# Edits to a minibinder against a Pseudomonadota thioesterase superfamily protein

The starting design is a 74-residue minibinder that sets a helix and a strand against its target, a thioesterase superfamily protein from Pseudomonadota. Structures and binding changes alike are computed, not measured in the lab.

Target sequence: MPINNKQLQSHPINAEYSIEVPFFDLDPMQIVWHGNYIKYFEEARCQLLRKIDYDYPQMKASGYYWPIIDIRVKYVNPARYGQKLRCIATLKECENRLLIDYRIEDQATGKKLSKGHSIQVAVTADEFEMQLISPIVLSQKLEAYYASL

Starting design: GAKERALESLMAQIMALFMRVADENPNEEPTLPVAKVKLVGGITEEFYAPETISPEDRARFKELADRYQKVIDQ

Structure prediction before any mutation:
């Protein structure tokens, strides 16, 4: 049976990205520029997709692009220069879309800095036709991941 | 252009207010949504503050977010 959203909830798949905030990521107020939070989310997303062997090269090889159609960023506390951040991406839905939740915490204290989500949908690479049901290749990658644990 | 500079200025003001409110309330959990903007490309940005935020600061967040959104929607 294809992997469904309920199985993801019961056996979470997550990955993390860690960064010490570099000076280049700051805005003039000396806190992380708001656009860089999306960059941190994307880095964590890449780690998650690599974990299931369905990163962008594998997506393209399977005949699909997976454009992002929605991103939400919630700013809870500012992130500052030299702060070590832990960004965790969790796969929440797979049946009709890739819904990924994110959280960013101060690595040392656990203080919540940001959270959000992204939604990607499969589109055929040749005709750009949006898929209302995720391609079976995604379920196959998730099954392989669970089997490898 | 002029639109991009206006958006940068408004966002800088939102970020500055966000920082100052956080600094003024360092031991409080920010649970109150105070500003929300929807950008092109399906991006939504939402800012939180502690429930103890002053009415003036809360109104300022809303004013800045509304102005930002008007520029985006032009």
């Amino acid at each position: 049976m294809p992997i469904n959203n309920k199985q993801l909830q019961s056996h979470p798949i997550n990955a993390e990205y860690s960064i010490e905030v570099p000076f280049f990521d700051l805005d003039p107020m000396q806190i992380v520029w708001h656009g860089n939070y999306i960059k941190y989310f994307e880095e964590a997303r890449c780690q998650l997709l690599r974990k299931i062997d369905y990163d962008y090269p594998q997506m393209k090889a399977s005949g699909y692009y997976w454009p992002i159609i929605d991103i939400r960023v919630k700013y809870v506390n500012p992130a500052r220069y030299g702060q070590k951040l832990r960004c965790i991406a969790t796969l929440k839905e797979c049946e009709n879309r890739l819904l990924i939740d994110y959280r960013i915490e101060d690595q040392a204290t656990g203080k919540k800095l940001s959270k959000g989500h992204s939604i990607q949908v499969a589109v055929t690479a040749d005709e750009f036709e949006m898929q209302l049901i995720s391609p079976i290749v995604l379920s196959q990658k998730l099954e392989a991941y669970y089997a490898s644990l | 252009g002029a639109k991009e500079r206006a958006l940068e200025s408004l966002m800088a003001q939102i970020m500055a207010l966000f920082m100052r409110v956080a600094d003024e309330n360092p031991n409080e959990e920010p649970t109150l949504p105070v500003a929300k903007v929807k950008l092109v490309g399906g991006i939504t940005e939402e800012f939180y503050a502690p429930e103890t935020i002053s009415p003036e600061d809360r109104a300022r967040f809303k004013e800045l977010a509304d102005r930002y959104q008007k520029v985006i929607d032009q």

Binder Gly42, Thr44, Glu46 and Tyr48 form backbone hydrogen bonds along a target strand at Ile71, Val73 and Tyr75. The binder's first helix covers target Met29, Ile31, His34 and Tyr75 through Pro78. Each variant is made from the current lead, the best design so far, and its edits carry forward only if it takes over that role.

## p.Thr44Glu

Binder Thr44 pairs with the backbone of target Ile71 and Val73 and lies against target Arg72. As modelled, p.Thr44Glu likely disfavors complex formation. Glutamate keeps these contacts and adds a salt bridge to target Arg72, so the contacts do not explain the loss. Threonine's β-branched side chain may better support the strand.

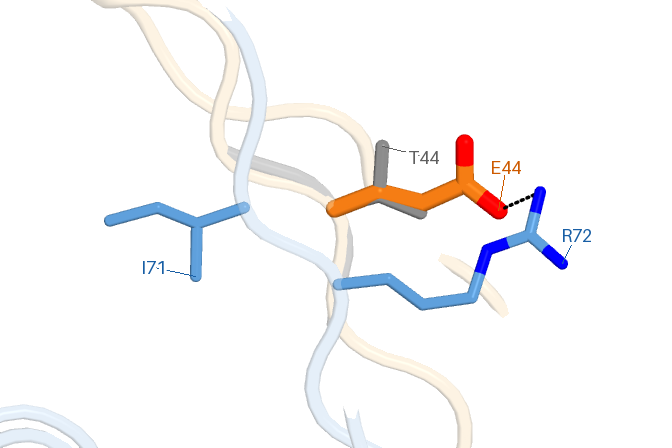
The p.Thr44Glu site, with the old side chain gray, the new one orange, and target Ile71 and Arg72 blue. In every panel, a dashed line is a polar contact in that particular model; the text follows the consensus of the predictions, so the two can differ.

## p.Glu45Arg and p.Phe47Ser

Binder Glu45 hydrogen-bonds to target His34 and Tyr75, and binder Phe47 rests on the same tyrosine. Per the model, the pair probably impairs recognition of the target severely. No reliable bound arrangement emerges. Either reversing the charge or removing the aromatic ring could be responsible.

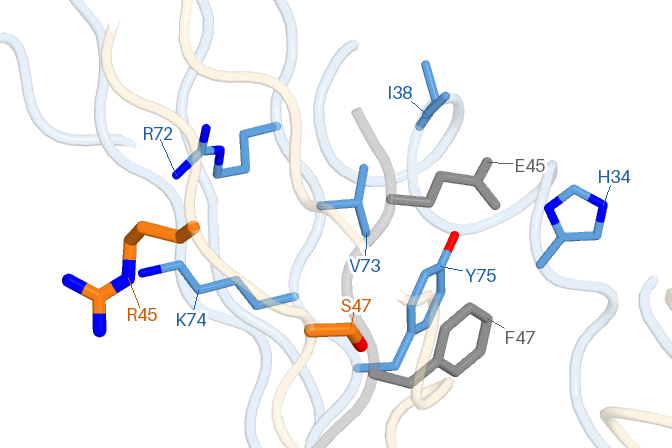
The p.Glu45Arg and p.Phe47Ser edits, overlaid on the earlier pose near target His34 and Tyr75.

## p.Phe18Trp

Binder Phe18, in the first helix, touches target Tyr75 through Pro78. For binding to the target, p.Phe18Trp is predicted to be highly beneficial, and this variant becomes the current lead. Tryptophan keeps those contacts and reaches target Ile31, although binder Ile43 leaves target Ile71. The larger ring probably fills the space between the target's loops more completely.

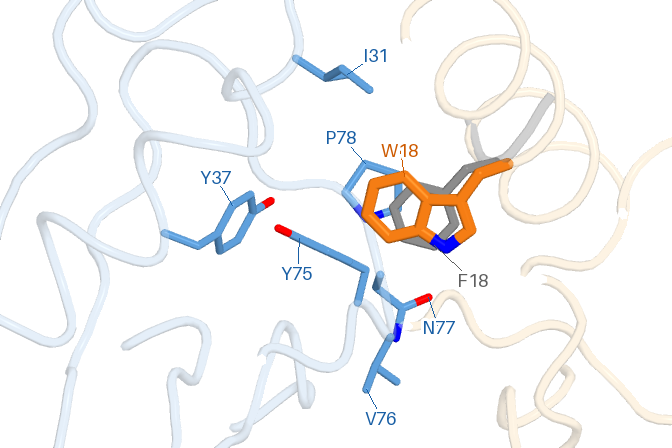
The p.Phe18Trp site, with target Ile31, Tyr37 and Tyr75 through Pro78.

## p.Met11Leu, p.Trp18Met and p.Tyr48Leu

Binder Met11 touches target His34, binder Trp18 spans target Ile31 and Tyr75 through Pro78, and binder Tyr48 lies along target Lys74. Our calculations indicate that these edits strongly disfavor complex formation. The binder cannot be placed with confidence. Losing the tryptophan ring is a plausible cause, but no edit is isolated.

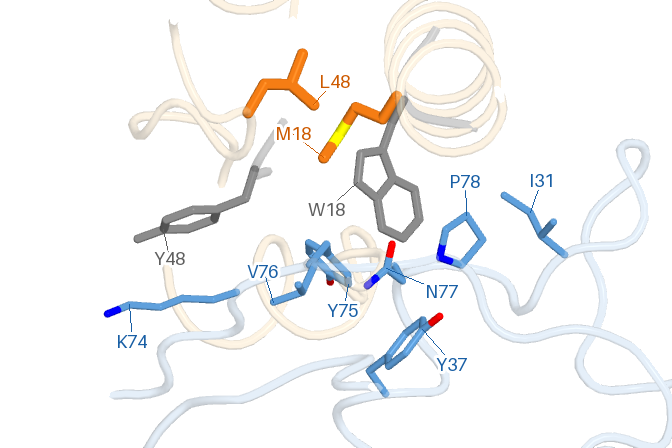
The p.Trp18Met and p.Tyr48Leu edits, overlaid on the earlier pose near target Ile31 and Lys74 through Pro78.

## p.Met11Arg, p.Met19Ile and p.Glu46Phe

Binder Met11 meets target His34, binder Met19 covers target Met29 and Ile31, and binder Glu46 pairs with the target strand. The combination is a large predicted loss for binding. Binder Arg11 gains a hydrogen bond to target His34, binder Ile19 keeps methionine's partners, and binder Phe46 touches target Arg72 and Lys74. However, binder Met15, Trp18 and Pro30 lose target Trp33, Ile31 and Asn77, respectively, suggesting a poorer overall fit.

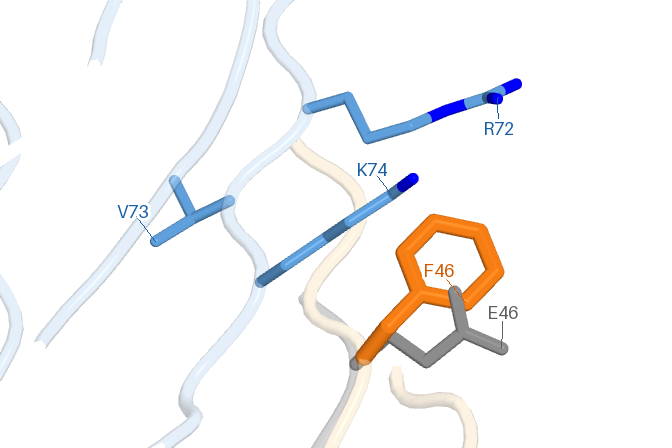
The p.Glu46Phe site, with target Arg72, Val73 and Lys74.

## p.Met15Phe and p.Arg58Lys

Binder Met15 nestles against target Ile31, Trp33 and His34, while binder Arg58, in the second helix, makes no lasting target contact. As modelled, the pair likely disfavors complex formation. Binder Phe15 touches target Trp33 and Tyr75, and its helix neighbors lose contacts with target Met29 and Ile31. The rigid ring may displace the helix, though its effect is not isolated.

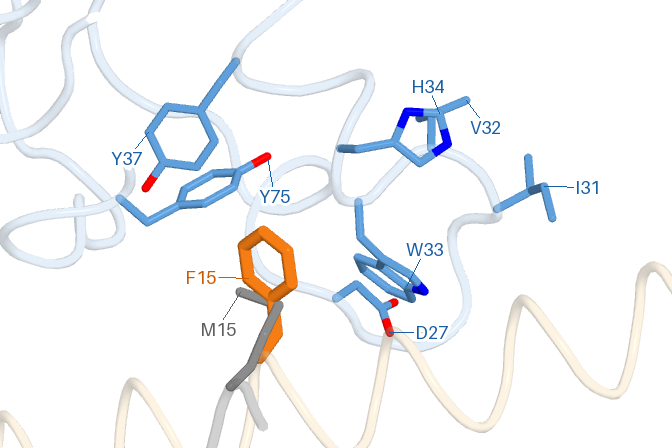
The p.Met15Phe site, with target Ile31, Trp33, His34 and Tyr75.

## p.Ala6Glu

Binder Ala6, early in the first helix, has no consistent partner on the target. Per the model, p.Ala6Glu probably leaves recognition of the target intact. Glutamate finds no partner either, which may explain the indifference, and the current lead stands.

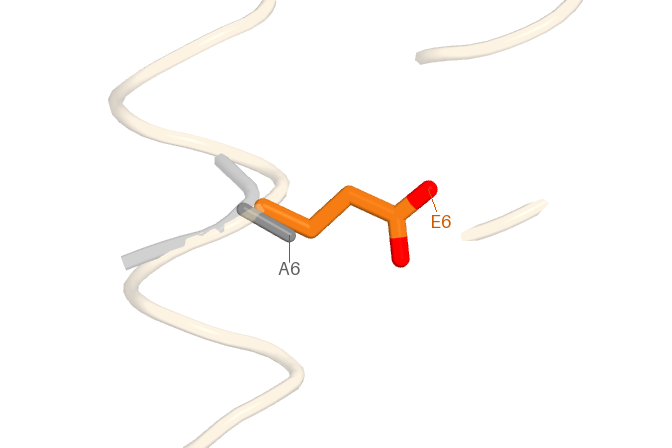
The p.Ala6Glu site, with no target residue near enough to draw.

## p.Glu8Asp and p.Met19Lys

In the first helix, binder Glu8 makes no lasting target contact, whereas binder Met19 touches target Met29 and Ile31. For binding to the target, the pair is predicted to be beneficial, and both edits enter the current lead. Binder Asp8 stays out of contact. Binder Lys19 keeps methionine's partners, presumably through its aliphatic stem, but brings a positive charge near target Arg80. The contacts do not explain the gain.

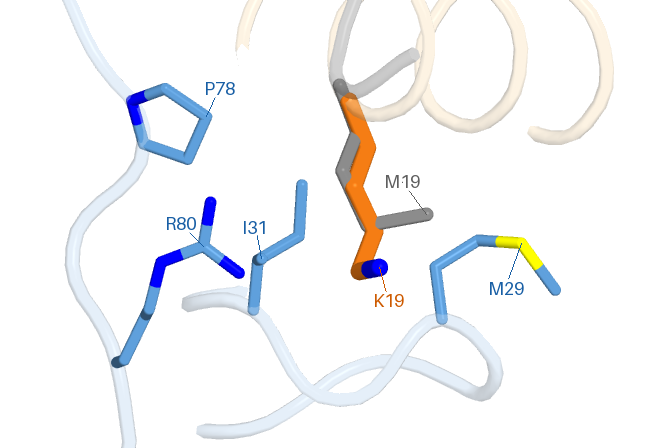
The p.Met19Lys site, with target Met29, Ile31, Pro78 and Arg80.

## p.Ile72Ser

Binder Ile72 lies in the second helix, outside the interface. Our calculations indicate that p.Ile72Ser is neutral toward complex formation, and it is not retained. Serine also makes no persistent target contact, so the added polarity probably matters little to the interface.

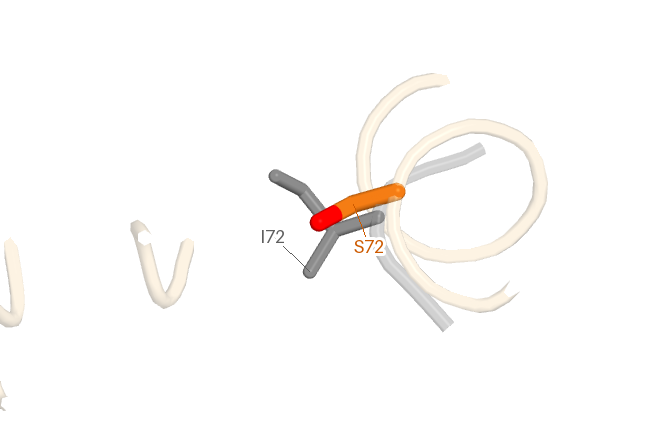
The p.Ile72Ser site, with no target residue close enough to show.

## p.Glu56Ala

Binder Glu56, also in the second helix, has no regular target partner. The p.Glu56Ala edit is computed to be binding-neutral, leaving the current lead unchanged. Alanine is likewise unengaged, suggesting that this charge contributes little to recognition.

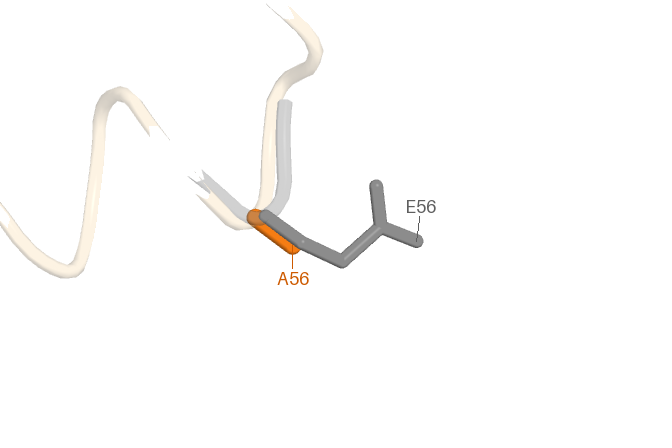
The p.Glu56Ala site, with no target residue within drawing range.

## p.Val40Pro, p.Tyr48Leu and p.Lys70Ala

Binder Tyr48 touches target Lys74 and pairs with the backbone of target Tyr75. Binder Val40, in a loop, and Lys70, in the second helix, lack stable target contacts. As modelled, the combination likely favors complex formation, and it becomes the current lead.

Binder Leu48 keeps the backbone bond and meets target Val76, while binder Glu46 now touches target Lys74. Binder Ile43, Thr44 and Glu45 lose some packing. The nonpolar leucine–valine match may help, as may a proline-stiffened loop, but the contributions cannot be separated.

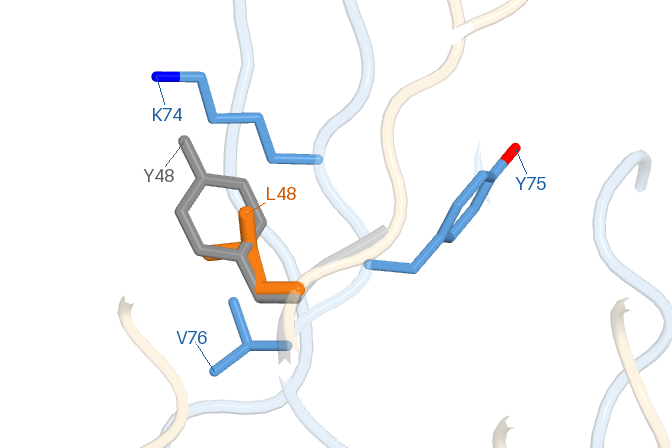
The p.Tyr48Leu site, with target Lys74, Tyr75 and Val76.

## p.Trp18Leu and p.Leu48Tyr

Binder Trp18 bridges target Ile31 and Tyr75 through Pro78, and binder Leu48 rests on target Val76. Per the model, these edits probably impair recognition of the target greatly. Binder Leu18 only grazes target Tyr75 and Val76, while binder Tyr48 returns to target Lys74. Because earlier leads accommodate that tyrosine, the smaller side chain at position 18 is the likelier main cause.

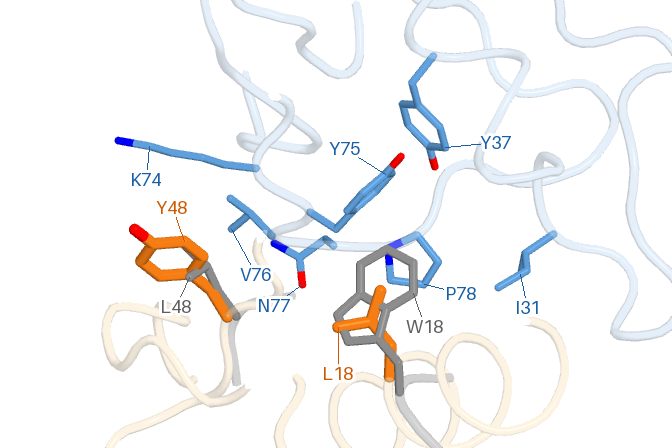
The p.Trp18Leu and p.Leu48Tyr sites, with target Ile31 and Lys74 through Pro78.

## p.Phe47Asp

Binder Phe47, on the pairing strand, leans against target Tyr75. For binding to the target, p.Phe47Asp is predicted to be highly detrimental. No dependable binding geometry remains. A small, charged side chain probably cannot replace the ring's nonpolar packing, consistent with the earlier loss when serine occupies this position.

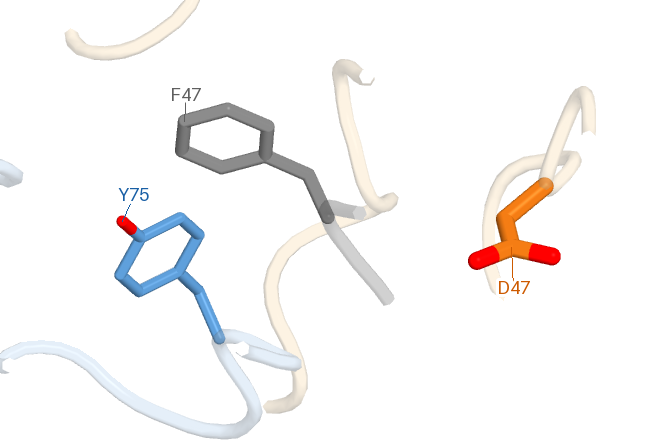
The p.Phe47Asp edit, overlaid on the earlier pose beside target Tyr75.

## p.Ala16Ile, p.Trp18Ser and p.Asp23Ala

Binder Ala16 touches target Met29, binder Trp18 sits between target Ile31 and Tyr75 through Pro78, and binder Asp23 forms a salt bridge with target Arg80. Our calculations indicate that these edits strongly disfavor complex formation. The binder's placement becomes uncertain. Removing both the ring and the charge plausibly unseats the helix, and isoleucine may add crowding.

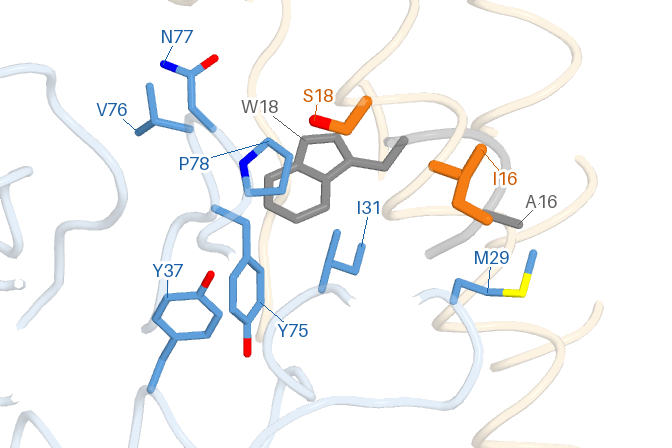
The p.Trp18Ser and p.Ala16Ile sites, with target Met29, Ile31 and Tyr75 through Pro78.

## p.Met11Arg, p.Glu45Asp and p.Leu48Phe

Binder Met11 touches target His34, binder Glu45 hydrogen-bonds to target His34 and Tyr75, and binder Leu48 meets target Val76. Together the edits are a large computed loss for binding. Binder Arg11 hydrogen-bonds to target His34, binder Asp45 bonds only to target Tyr75, and binder Phe48 trades target Val76 for Lys74. Aspartate may be too short to reach the histidine, although any of these edits could contribute.

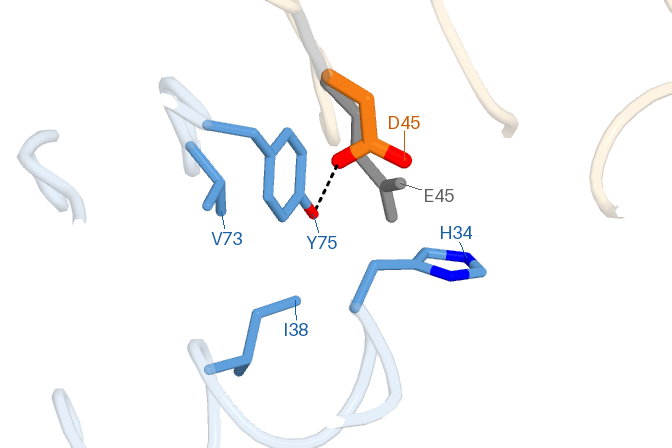
The p.Glu45Asp site, with target His34, Ile38, Val73 and Tyr75.

## p.Met15Phe and p.Glu45Asn

Binder Met15 contacts target Ile31, Trp33 and His34, while binder Glu45 links target His34 and Tyr75. As modelled, the pair likely disfavors complex formation. Binder Phe15 gains target Met29 and Tyr75 but loses target Trp33, and binder Asn45 no longer bonds to target His34. A new hydrogen bond from binder Trp18 to the backbone of target Tyr75 apparently cannot compensate. Either the stiffer ring or the shorter polar side chain may be responsible.

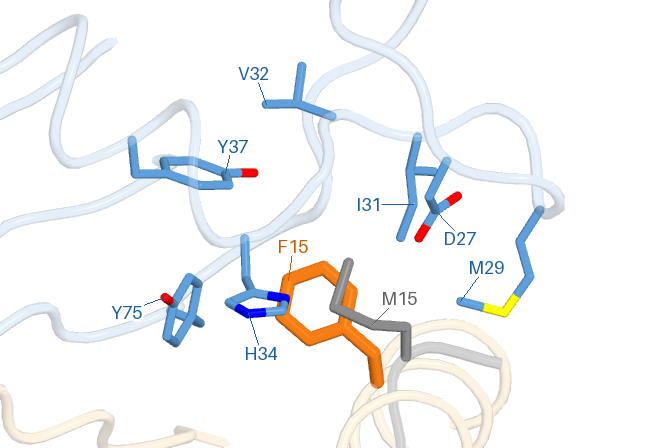
The p.Met15Phe site, with target Met29, Ile31, His34 and Tyr75.

## p.Pro30Ile

Binder Pro30, in a loop, lies against target Val76 and Asn77. Per the model, p.Pro30Ile probably impairs recognition of the target. Isoleucine retains only target Val76, and binder Glu29 loses its salt bridge with target Lys112. Proline may hold the loop in a shape that presents both binder residues.

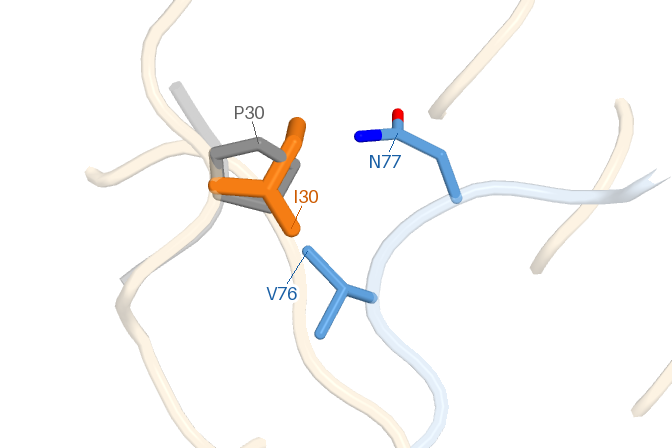
The p.Pro30Ile site, with target Val76 and Asn77.

## p.Leu48Lys

Binder Leu48 touches target Val76 and shares a backbone hydrogen bond with target Tyr75. For binding to the target, p.Leu48Lys is expected to be detrimental. Lysine keeps that bond and stretches along target Lys74 through Val76, but repulsion from target Lys74 probably outweighs the broader contact.

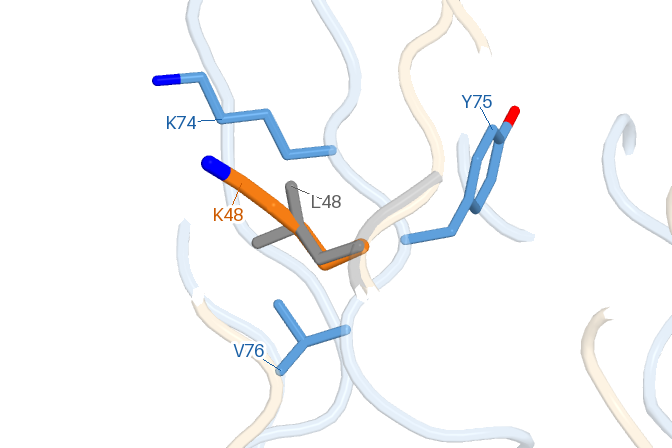
The p.Leu48Lys site, with target Lys74, Tyr75 and Val76.

## p.Asp23Tyr

Binder Asp23, in the first helix, forms a salt bridge with target Arg80. Our calculations indicate that p.Asp23Tyr strongly disfavors complex formation. Tyrosine touches target Ile31, Pro78 and Arg80, and the charge of binder Lys19 no longer sits near that arginine. Neither change appears to repay the lost salt bridge.

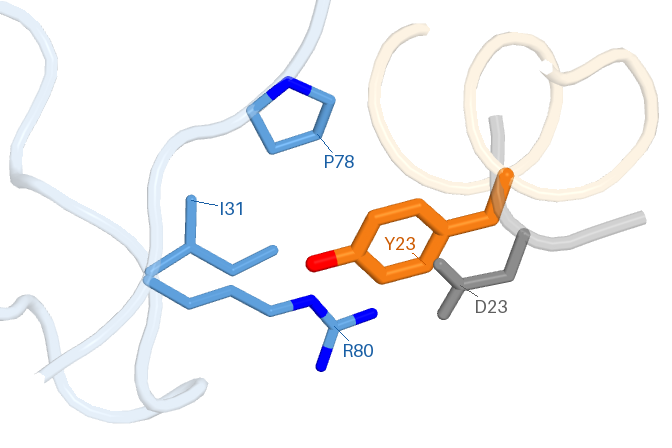
The p.Asp23Tyr site, with target Ile31, Pro78 and Arg80.

## The resulting design and the target's preferences

The best design carries p.Glu8Asp, p.Phe18Trp, p.Met19Lys, p.Val40Pro, p.Tyr48Leu and p.Lys70Ala. Its predicted binding is far better than that of the starting design, and its interface is modelled with confidence.

Final design: GAKERALDSLMAQIMALWKRVADENPNEEPTLPVAKVKLPGGITEEFLAPETISPEDRARFKELADRYQAVIDQ

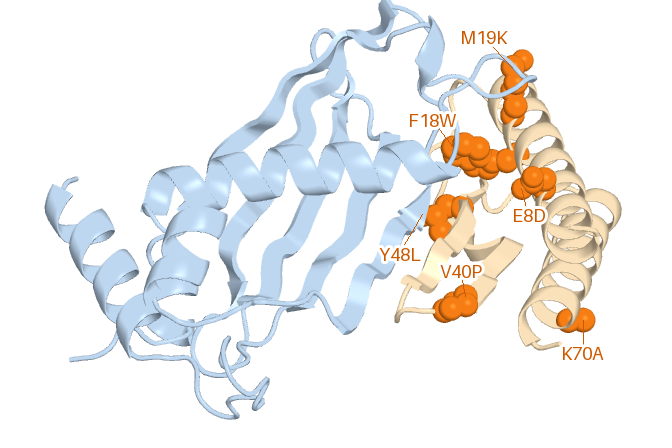
The whole final complex, with the target pale blue, the binder pale orange and side chains that differ from the start as orange spheres.

The predictions favor a binder that pairs its backbone with the target strand from Ile71 to Tyr75 and surrounds target Tyr75 with aromatic side chains. Single edits support tryptophan at binder position 18, phenylalanine at 47, aspartate at 23 opposite target Arg80, proline at 30 and threonine at 44. At binder position 48, leucine against target Val76 is preferred to lysine.

Combined edits suggest, less firmly, flexible methionines at binder positions 11 and 15 and a glutamate at 45 long enough to reach target His34 and Tyr75. Lysine is accommodated at binder position 19, and the edits tried at 6, 56 and 72 make little difference.

The predictions argue against shrinking the rings at binder positions 18 and 47, placing a positive charge beside target Lys74, or exchanging the salt bridge with target Arg80 for bulk. Added contacts alone are a poor guide, since several variants gain them while losing predicted binding.